# Designing a nanobody against a HEAT repeat protein

The target is a HEAT repeat domain-containing protein from a marine sediment metagenome.

Target sequence: MAENKDVEGLIGVLIHNKNKHIVKRAIFALGEIKDKKAVEPLIEVGLKSGLITIRSAAIRALGDIGSNEAVKPLTMLMNDEKEKLNVREEISEVLGKIASEEVVTSLIAALG

Starting nanobody, numbered sequentially along the chain: EVQLVESGGGLVQAGGSLRLSCVASGINVKDHSLAWYRQPPGNERDWVATIWSTHLDYADSVKGRFTVSRDNAKNTLYLQMNSLEPEDTATYYCWDPNEAIWGQGTLVTVSS

The two are predicted to dock like this:
């Protein structure tokens, strides 16, 4: 299976495709694959989209990937007074998920 | 109010060069993902190039011939087009996915 080519193709859709429904499906797929290559494009393009449905999809995908690289950008968006309340609540849930996974990972490493 | 205004189009002979400009107002170009698209006569808009974060992405058909860049002081996105061919004939548009807006376009005609 050509997983790297699949991820790169989905990232291309996220960045370049003008059809919001196709972009949203690509974001969902990137969250399912959990390849950290998607983290930067999800932050820089997905989270910054003018479309709430794309931002929400990117937030969920970043939570599914679980990379600590998303913590600072998500925190900045959560604190943005112009962002919708339910989106900010979704960010809070995602940040909690990422933080809990990071703590568990650190404990496992220390015990090993 | 956010606006994108393209300029620099015109008639050029095959093998020639042109530089297109997209002047932005209401945003800072340094903070946005910005793209060039082109619409050949009788066809749909096709992606050309995107600048996002520190990345530059190009459609295969323009790689090595076109260069996208930003001038933050002039709040302007550029497209340097070299080695132009008749198939590059199109109306060129600037696109801001963060604001979900298009410019009005600038016509480029490449003659044999």

All structures and binding changes described here come from computational prediction, not from laboratory measurement.

## Around CDR1

Q: The starting nanobody has no reliable modelled placement on the target, so its CDR1 residue Asp31 has no assignable contacts. What does D31P do?

A: Predicted binding is reduced. The binder still cannot be placed, so no contacts explain the drop, and the starting design remains the baseline.

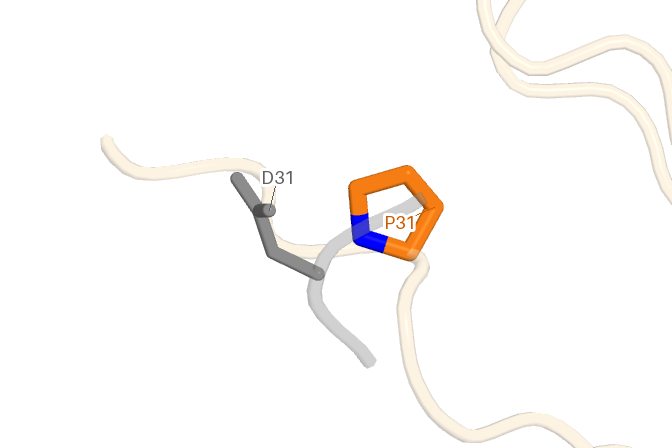
D31P, with the old binder overlaid on the new pose and no target residue near enough to draw; close-ups show old side chains in gray, new ones in orange and target residues in blue. Here and below, any dashes link polar atoms that lie close in one sampled model; the description keeps to bonds found in a majority of the models.

Q: Binder Ser33 also lacks defined partners. What happens with D31L and S33H together?

A: Computed binding goes down. The docking stays uncertain, and the effects of the two substitutions cannot be separated.

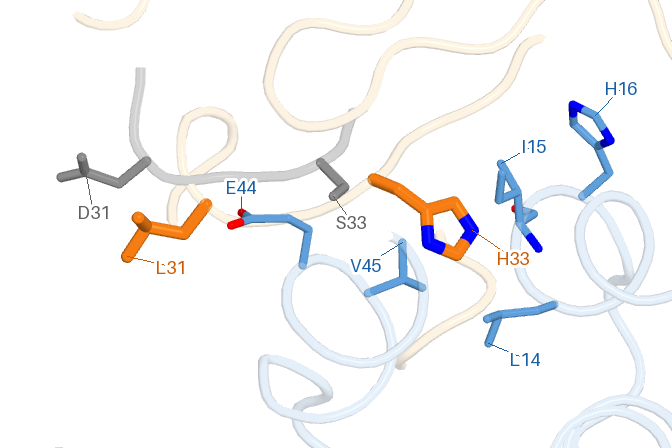
D31L and S33H, with target Leu14, Ile15, His16, Glu44 and Val45.

Q: What about S33Y paired with T50R, at a CDR2 position whose contacts are equally undefined?

A: The pair is predicted to impair binding. Again no dependable arrangement emerges to suggest why.

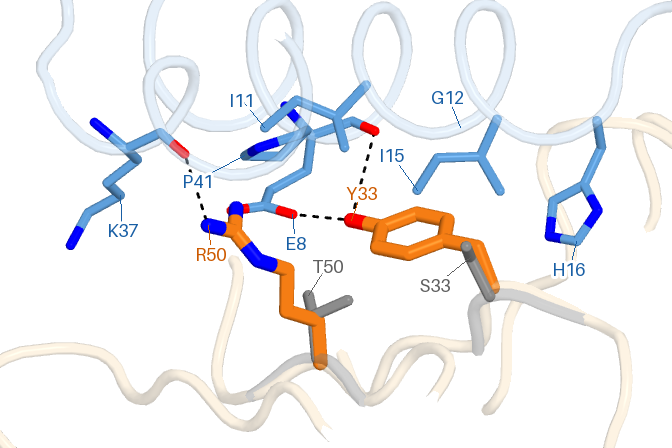
S33Y and T50R, with the old binder overlaid on the new pose, near target Ile11, Ile15, His16 and Pro41.

## CDR3 and its neighbouring loops

Q: Binder Ala100, in CDR3, has no established contacts either. How does A100W fare?

A: Predicted affinity increases, and this becomes the baseline. The binder now takes a defined position, with Trp100 against target Lys20, Val23 and Leu51. The broad indole ring probably provides an anchor by covering nonpolar surface that a methyl group cannot reach.

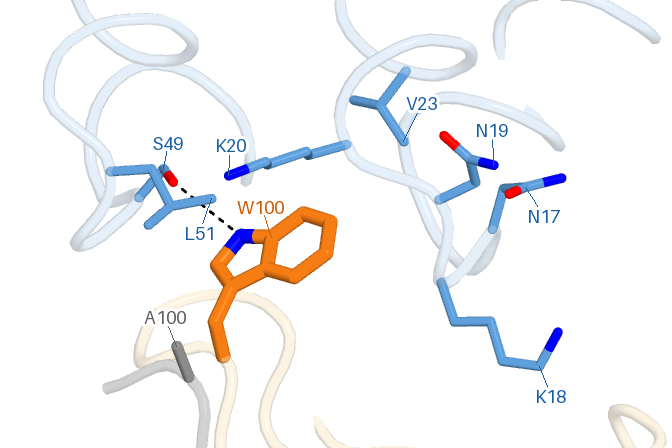
A100W, with target residues including Lys20, Val23 and Leu51.

Q: In this baseline, His55 of CDR2 hydrogen-bonds to target Glu40. What follows from H55R?

A: Predicted affinity decreases, so His55 stays. The complex is no longer modelled reliably, leaving it unclear why arginine fares worse in this background.

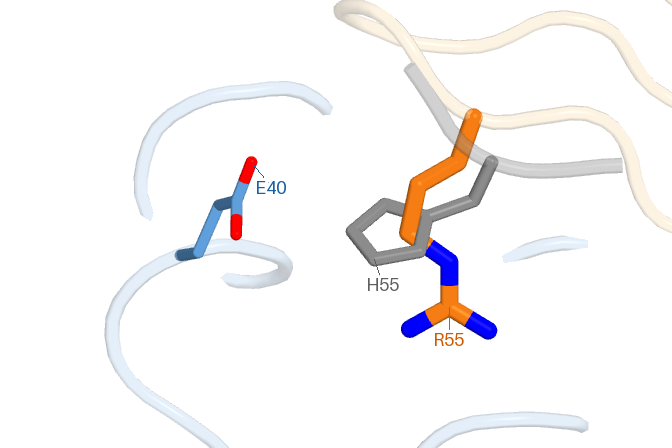
H55R, with target Glu40.

Q: Binder Thr50 rests on target Ile15, while Trp52, also in CDR2, covers target Ile15, Glu40, Pro41 and Val45. What do T50H and W52M do?

A: They are predicted to be severely damaging, and the binder loses its defined position. Removing the wide ring of Trp52 is a plausible cause, although this round does not isolate it.

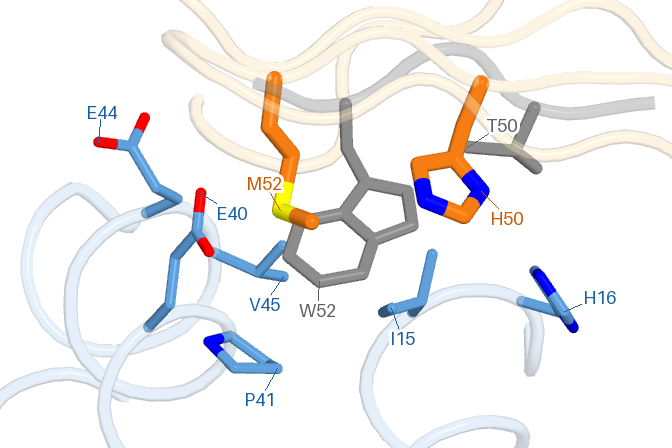
T50H and W52M, with target Ile15, His16, Glu40, Pro41, Glu44 and Val45.

Q: Binder Ser33 grazes target Glu44 and Val45. Asn98, in CDR3, hydrogen-bonds to the backbone of target Glu44, lies against Lys48 and shares a backbone-to-backbone hydrogen bond with Gly50. What comes of S33A with N98M?

A: Predicted binding is greatly improved, and both join A100W in the baseline. Met98 keeps the Gly50 bond and lies against target Val45 and Lys48, while Ala33 only brushes Val45. Elsewhere, binder Tyr37 gains a hydrogen bond to the target Lys18 backbone, and binder Ser53 stops packing against Glu44. Methionine may suit the valine and the lysine's hydrocarbon stem better than a polar amide does, but either substitution could contribute.

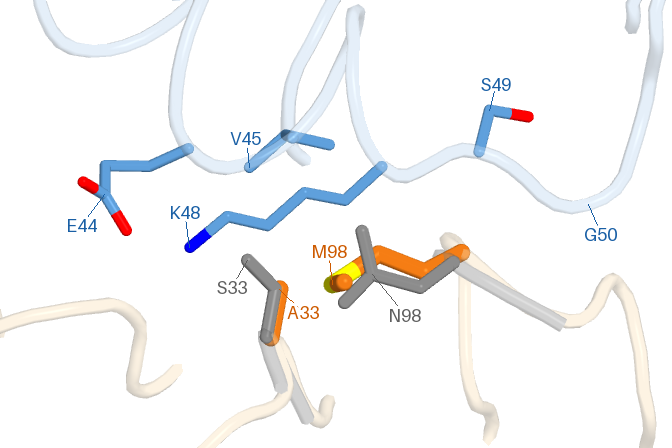
S33A and N98M, with target Glu44, Val45, Lys48, Ser49 and Gly50.

Q: Asn28, in CDR1, makes no consistent contact with the target. Does N28T matter?

A: Predicted binding is essentially unchanged, and the baseline keeps Asn28. Threonine finds no lasting partner either, which probably explains why it is tolerated.

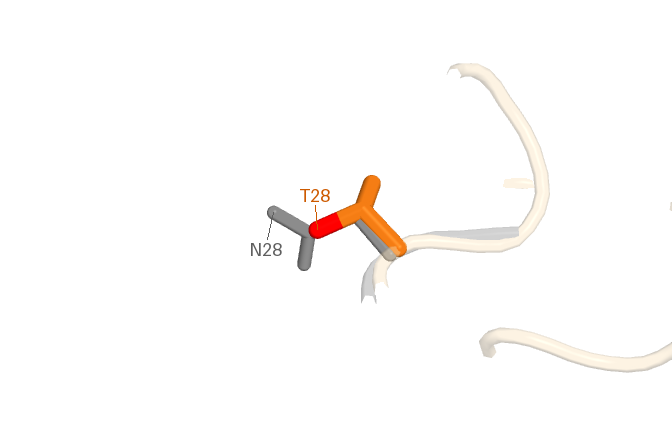
N28T, with no target residue near enough to draw.

## Binder positions 52, 98 and 100

Q: Binder Trp52 now contacts target Ile15, Glu40 and Pro41, and its neighbour Ser53 hydrogen-bonds to Glu40. What is the effect of W52L with S53T?

A: Computed binding goes down sharply, and no trustworthy placement remains. Leucine is hydrophobic but may be too small to replace the indole, though S53T could share the blame.

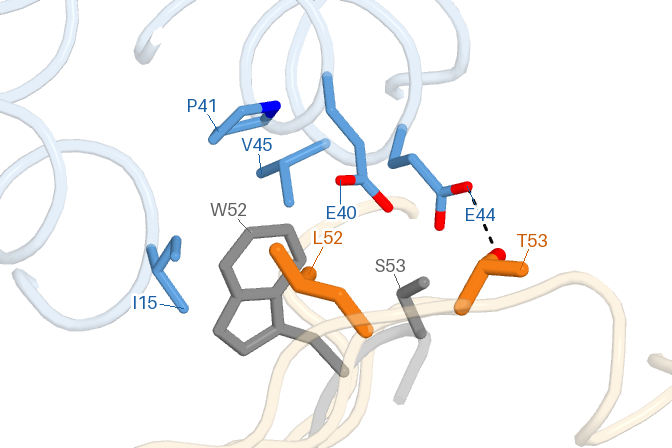
W52L and S53T, with target Ile15, Glu40, Pro41, Glu44 and Val45.

Q: Binder Trp100 sits among target Lys18, Asn19, Lys20, Val23 and Leu51, and hydrogen-bonds to Ser49. How does W100E compare?

A: Predicted affinity decreases steeply. Glu100 touches Lys20 and Leu51 and forms a salt bridge with Lys20, while binder Trp95 gains contact with target His16 and Asn17. The charge pair apparently cannot repay the loss of the ring's wider packing and its Ser49 bond.

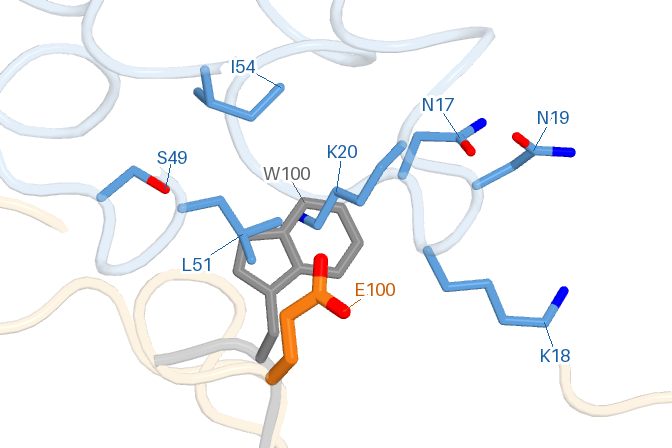
W100E, with target residues including Lys18, Lys20, Ser49 and Leu51.

Q: Binder Met98 leans on target Val45 and Lys48 and bonds to Gly50 through its backbone. What does M98S do alone?

A: It is predicted to impair binding severely. Ser98 retains the Gly50 bond, and binder Asp31 gains a backbone hydrogen bond with target Lys48, but the packing at position 98 disappears. This suggests that the methionine side chain matters in its own right.

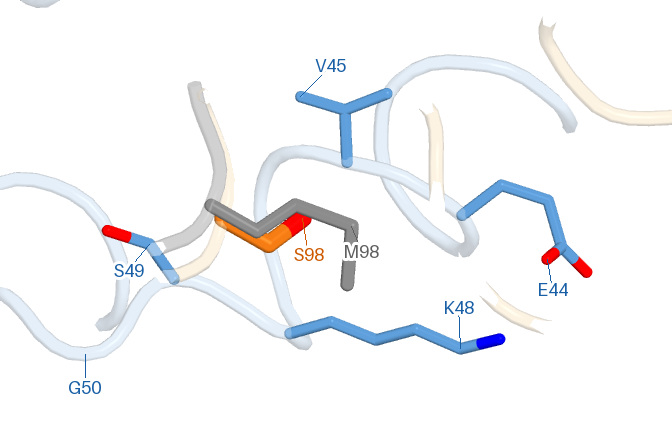
M98S, with target Glu44, Val45, Lys48, Ser49 and Gly50.

Q: M98N and W100A restore the starting residues where the baseline meets target Val45 and Lys48 and the patch around Val23 and Leu51. What is the result?

A: Predicted binding is greatly reduced, and the docking becomes uncertain again. Only S33A now separates this variant from the start, so it appears insufficient to settle the binder.

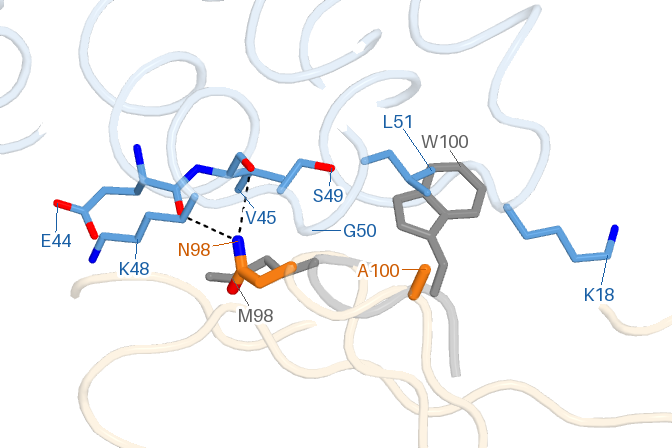
M98N and W100A, with target residues including Lys18, Val45, Lys48 and Leu51.

Q: W52Y changes the binder ring on target Ile15, Glu40 and Pro41, and W100Q replaces the one beside Lys20, Val23 and Leu51. How does the combination fare?

A: It is predicted to be highly damaging. Tyr52 reaches target Ile15, Pro41 and Val45, but Gln100 keeps only Leu51, and binder His55 loses its bond to Glu40. The shrunken contact at position 100 is a likely contributor, so tyrosine at 52 cannot be judged separately.

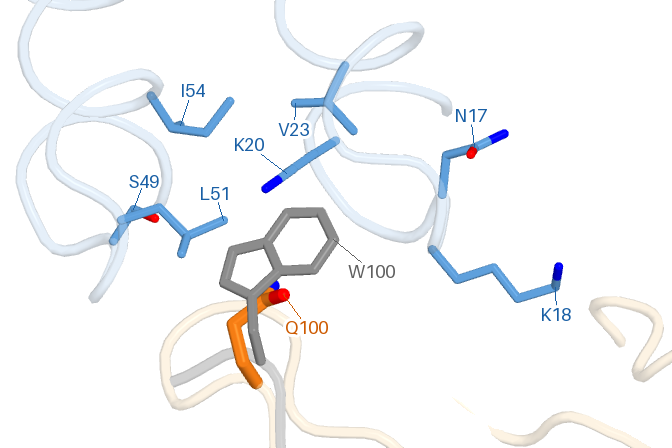
W100Q, with target residues including Lys20, Val23, Ser49 and Leu51.

Q: What if W52M alone replaces the binder tryptophan lying on target Ile15, Glu40 and Pro41?

A: Computed binding goes down a long way, and the binder can no longer be placed with confidence. This round isolates position 52 and suggests that a flexible hydrophobic chain cannot stand in for a flat, rigid ring.

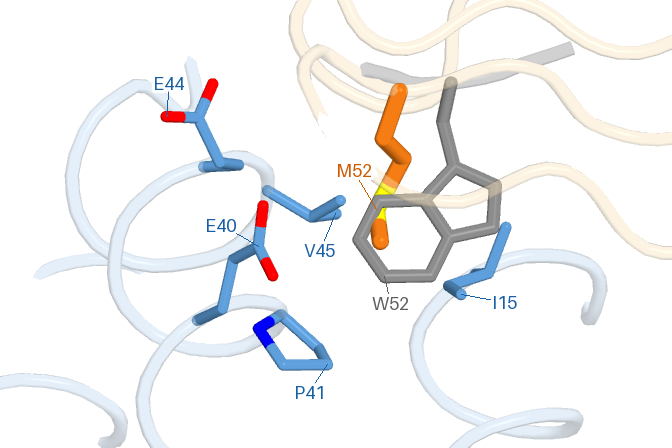
W52M, with target Ile15, Glu40, Pro41, Glu44 and Val45.

## Facing the target helices around Ile15 and Val45

Q: Binder Ala33 makes only glancing contact with target Val45. What does A33P change?

A: Predicted affinity decreases greatly. Pro33 packs against Val45 and binder Trp100 gains target Ile54, but binder Met98 loses Val45 and binder Thr50 loses target His16. Proline's ring and constrained backbone may shift the neighbouring contacts out of place.

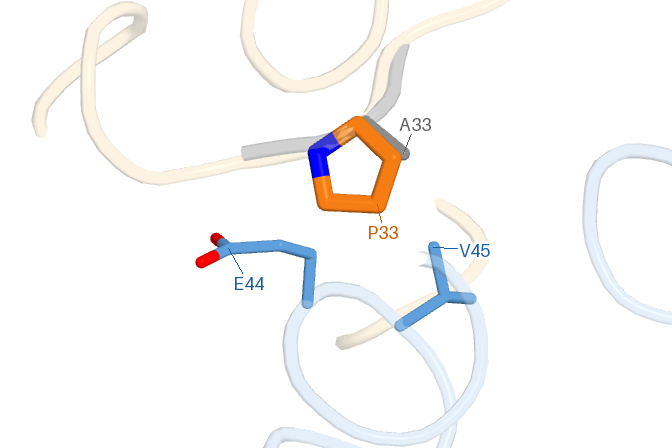
A33P, with target Glu44 and Val45.

Q: Binder His55 hydrogen-bonds to target Glu40, and binder Met98 meets Val45, Lys48 and Gly50. What happens with H55K and M98N?

A: Predicted binding is strongly reduced. Lys55 forms a salt bridge with Glu40, while Asn98 keeps the Lys48 and Gly50 contacts and hydrogen-bonds to the backbone of target Glu44 and Val45. These polar bonds compete with water and may not compensate for methionine's packing on Val45, although H55K could also carry a cost.

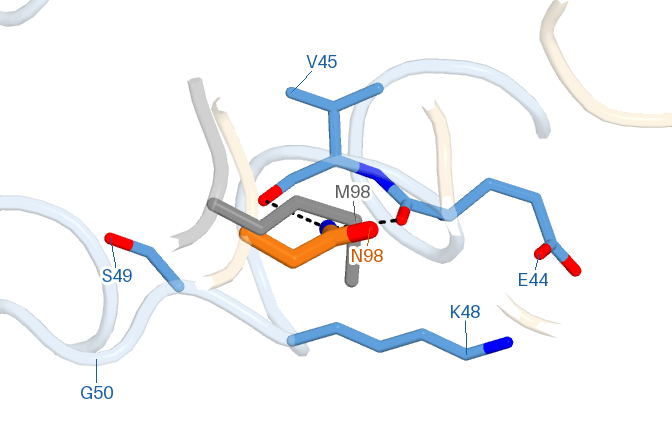
M98N, with target Glu44, Val45, Lys48, Ser49 and Gly50.

Q: The baseline still has His55 bonded to target Glu40, and its CDR3 residue Pro97 skims target Ile15. What do H55R and P97A do together?

A: They are predicted to be advantageous, and both enter the baseline. Arg55 forms a salt bridge with target Glu8, hydrogen-bonds to its backbone and lies along Ile11 and Ile15. Ala97 just brushes target Ile15 and His16. Binder Ala33 gains packing against target Ile15 and Val45, and binder Trp52 against Glu44, while binder Ser53 loses its Glu40 bond.

Arginine's long stem and charged tip seem suited to a helix offering both nonpolar and acidic partners. Since H55R alone lowers predicted binding in the earlier baseline, any benefit probably depends on P97A, on the intervening S33A and N98M, or on both.

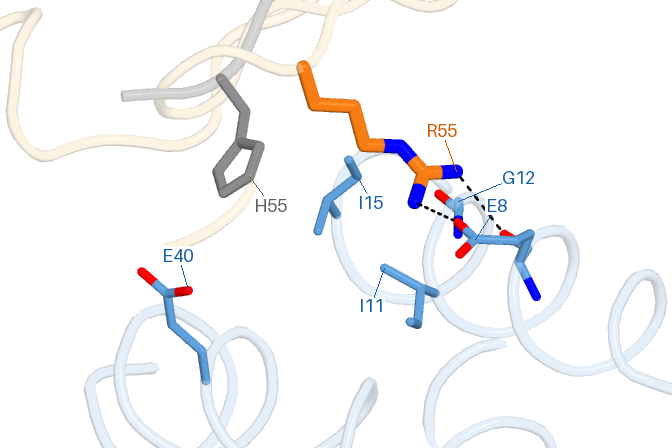
H55R, with target Glu8, Ile11, Gly12, Ile15 and Glu40.

Q: Asp57, in CDR2, lightly touches target Gly12 and Ile15, and binder Ala97 does the same at Ile15 and His16. What comes of D57L with A97F?

A: Computed binding goes down sharply, and neither is kept. Leu57 rests on target Ile15, Phe97 covers Ile15, His16 and Asn17, and binder Thr50 gains a hydrogen bond to the Ile15 backbone. However, Thr50 loses His16, and binder Ala33 loses its packing against Ile15 and Val45. The added bulk of one or both residues may disturb the surrounding fit.

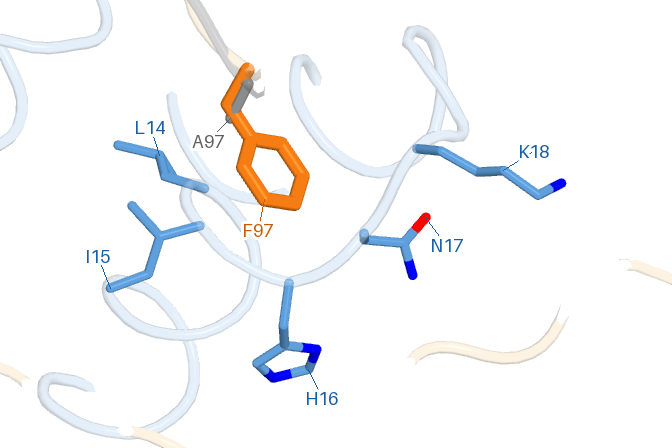
A97F, with target Leu14, Ile15, His16, Asn17 and Lys18.

## The whole interface

The best design carries S33A, H55R, P97A, N98M and A100W. Its predicted binding is greatly improved over the start, and its interface is modelled with confidence.

Final sequence: EVQLVESGGGLVQAGGSLRLSCVASGINVKDHALAWYRQPPGNERDWVATIWSTRLDYADSVKGRFTVSRDNAKNTLYLQMNSLEPEDTATYYCWDAMEWIWGQGTLVTVSS

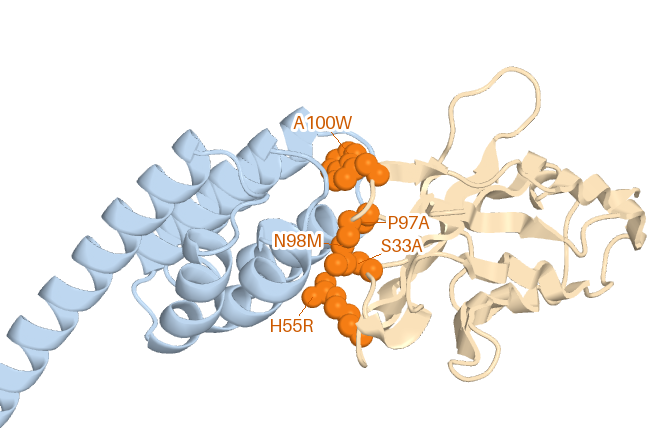
The final complex, with the target in pale blue, the binder in pale orange and side chains that differ from the start as orange spheres.

The predictions favor a binder built around three large, mostly nonpolar side chains. Trp100 covers the target patch around Lys20, Val23 and Leu51 and bonds to Ser49. Met98 lies against target Val45 and Lys48, and Trp52 spans target Ile15 and the helical surface from Glu40 to Val45. With these in place, the predictions also favor Arg55 reaching target Glu8, accompanied by small alanines at binder positions 33 and 97. Binder Thr50 and the framework aromatics Tyr37, Trp47 and Trp102, along with Trp95 of CDR3, complete the modelled interface around target Ile15, His16 and Lys18.

The predictions argue against smaller replacements for either Trp52 or Trp100, short polar residues at 98, proline at 33, and bulky groups at 57 and 97 together. A new salt bridge or hydrogen bond is not expected to help against this target when it costs the packing of the main anchors.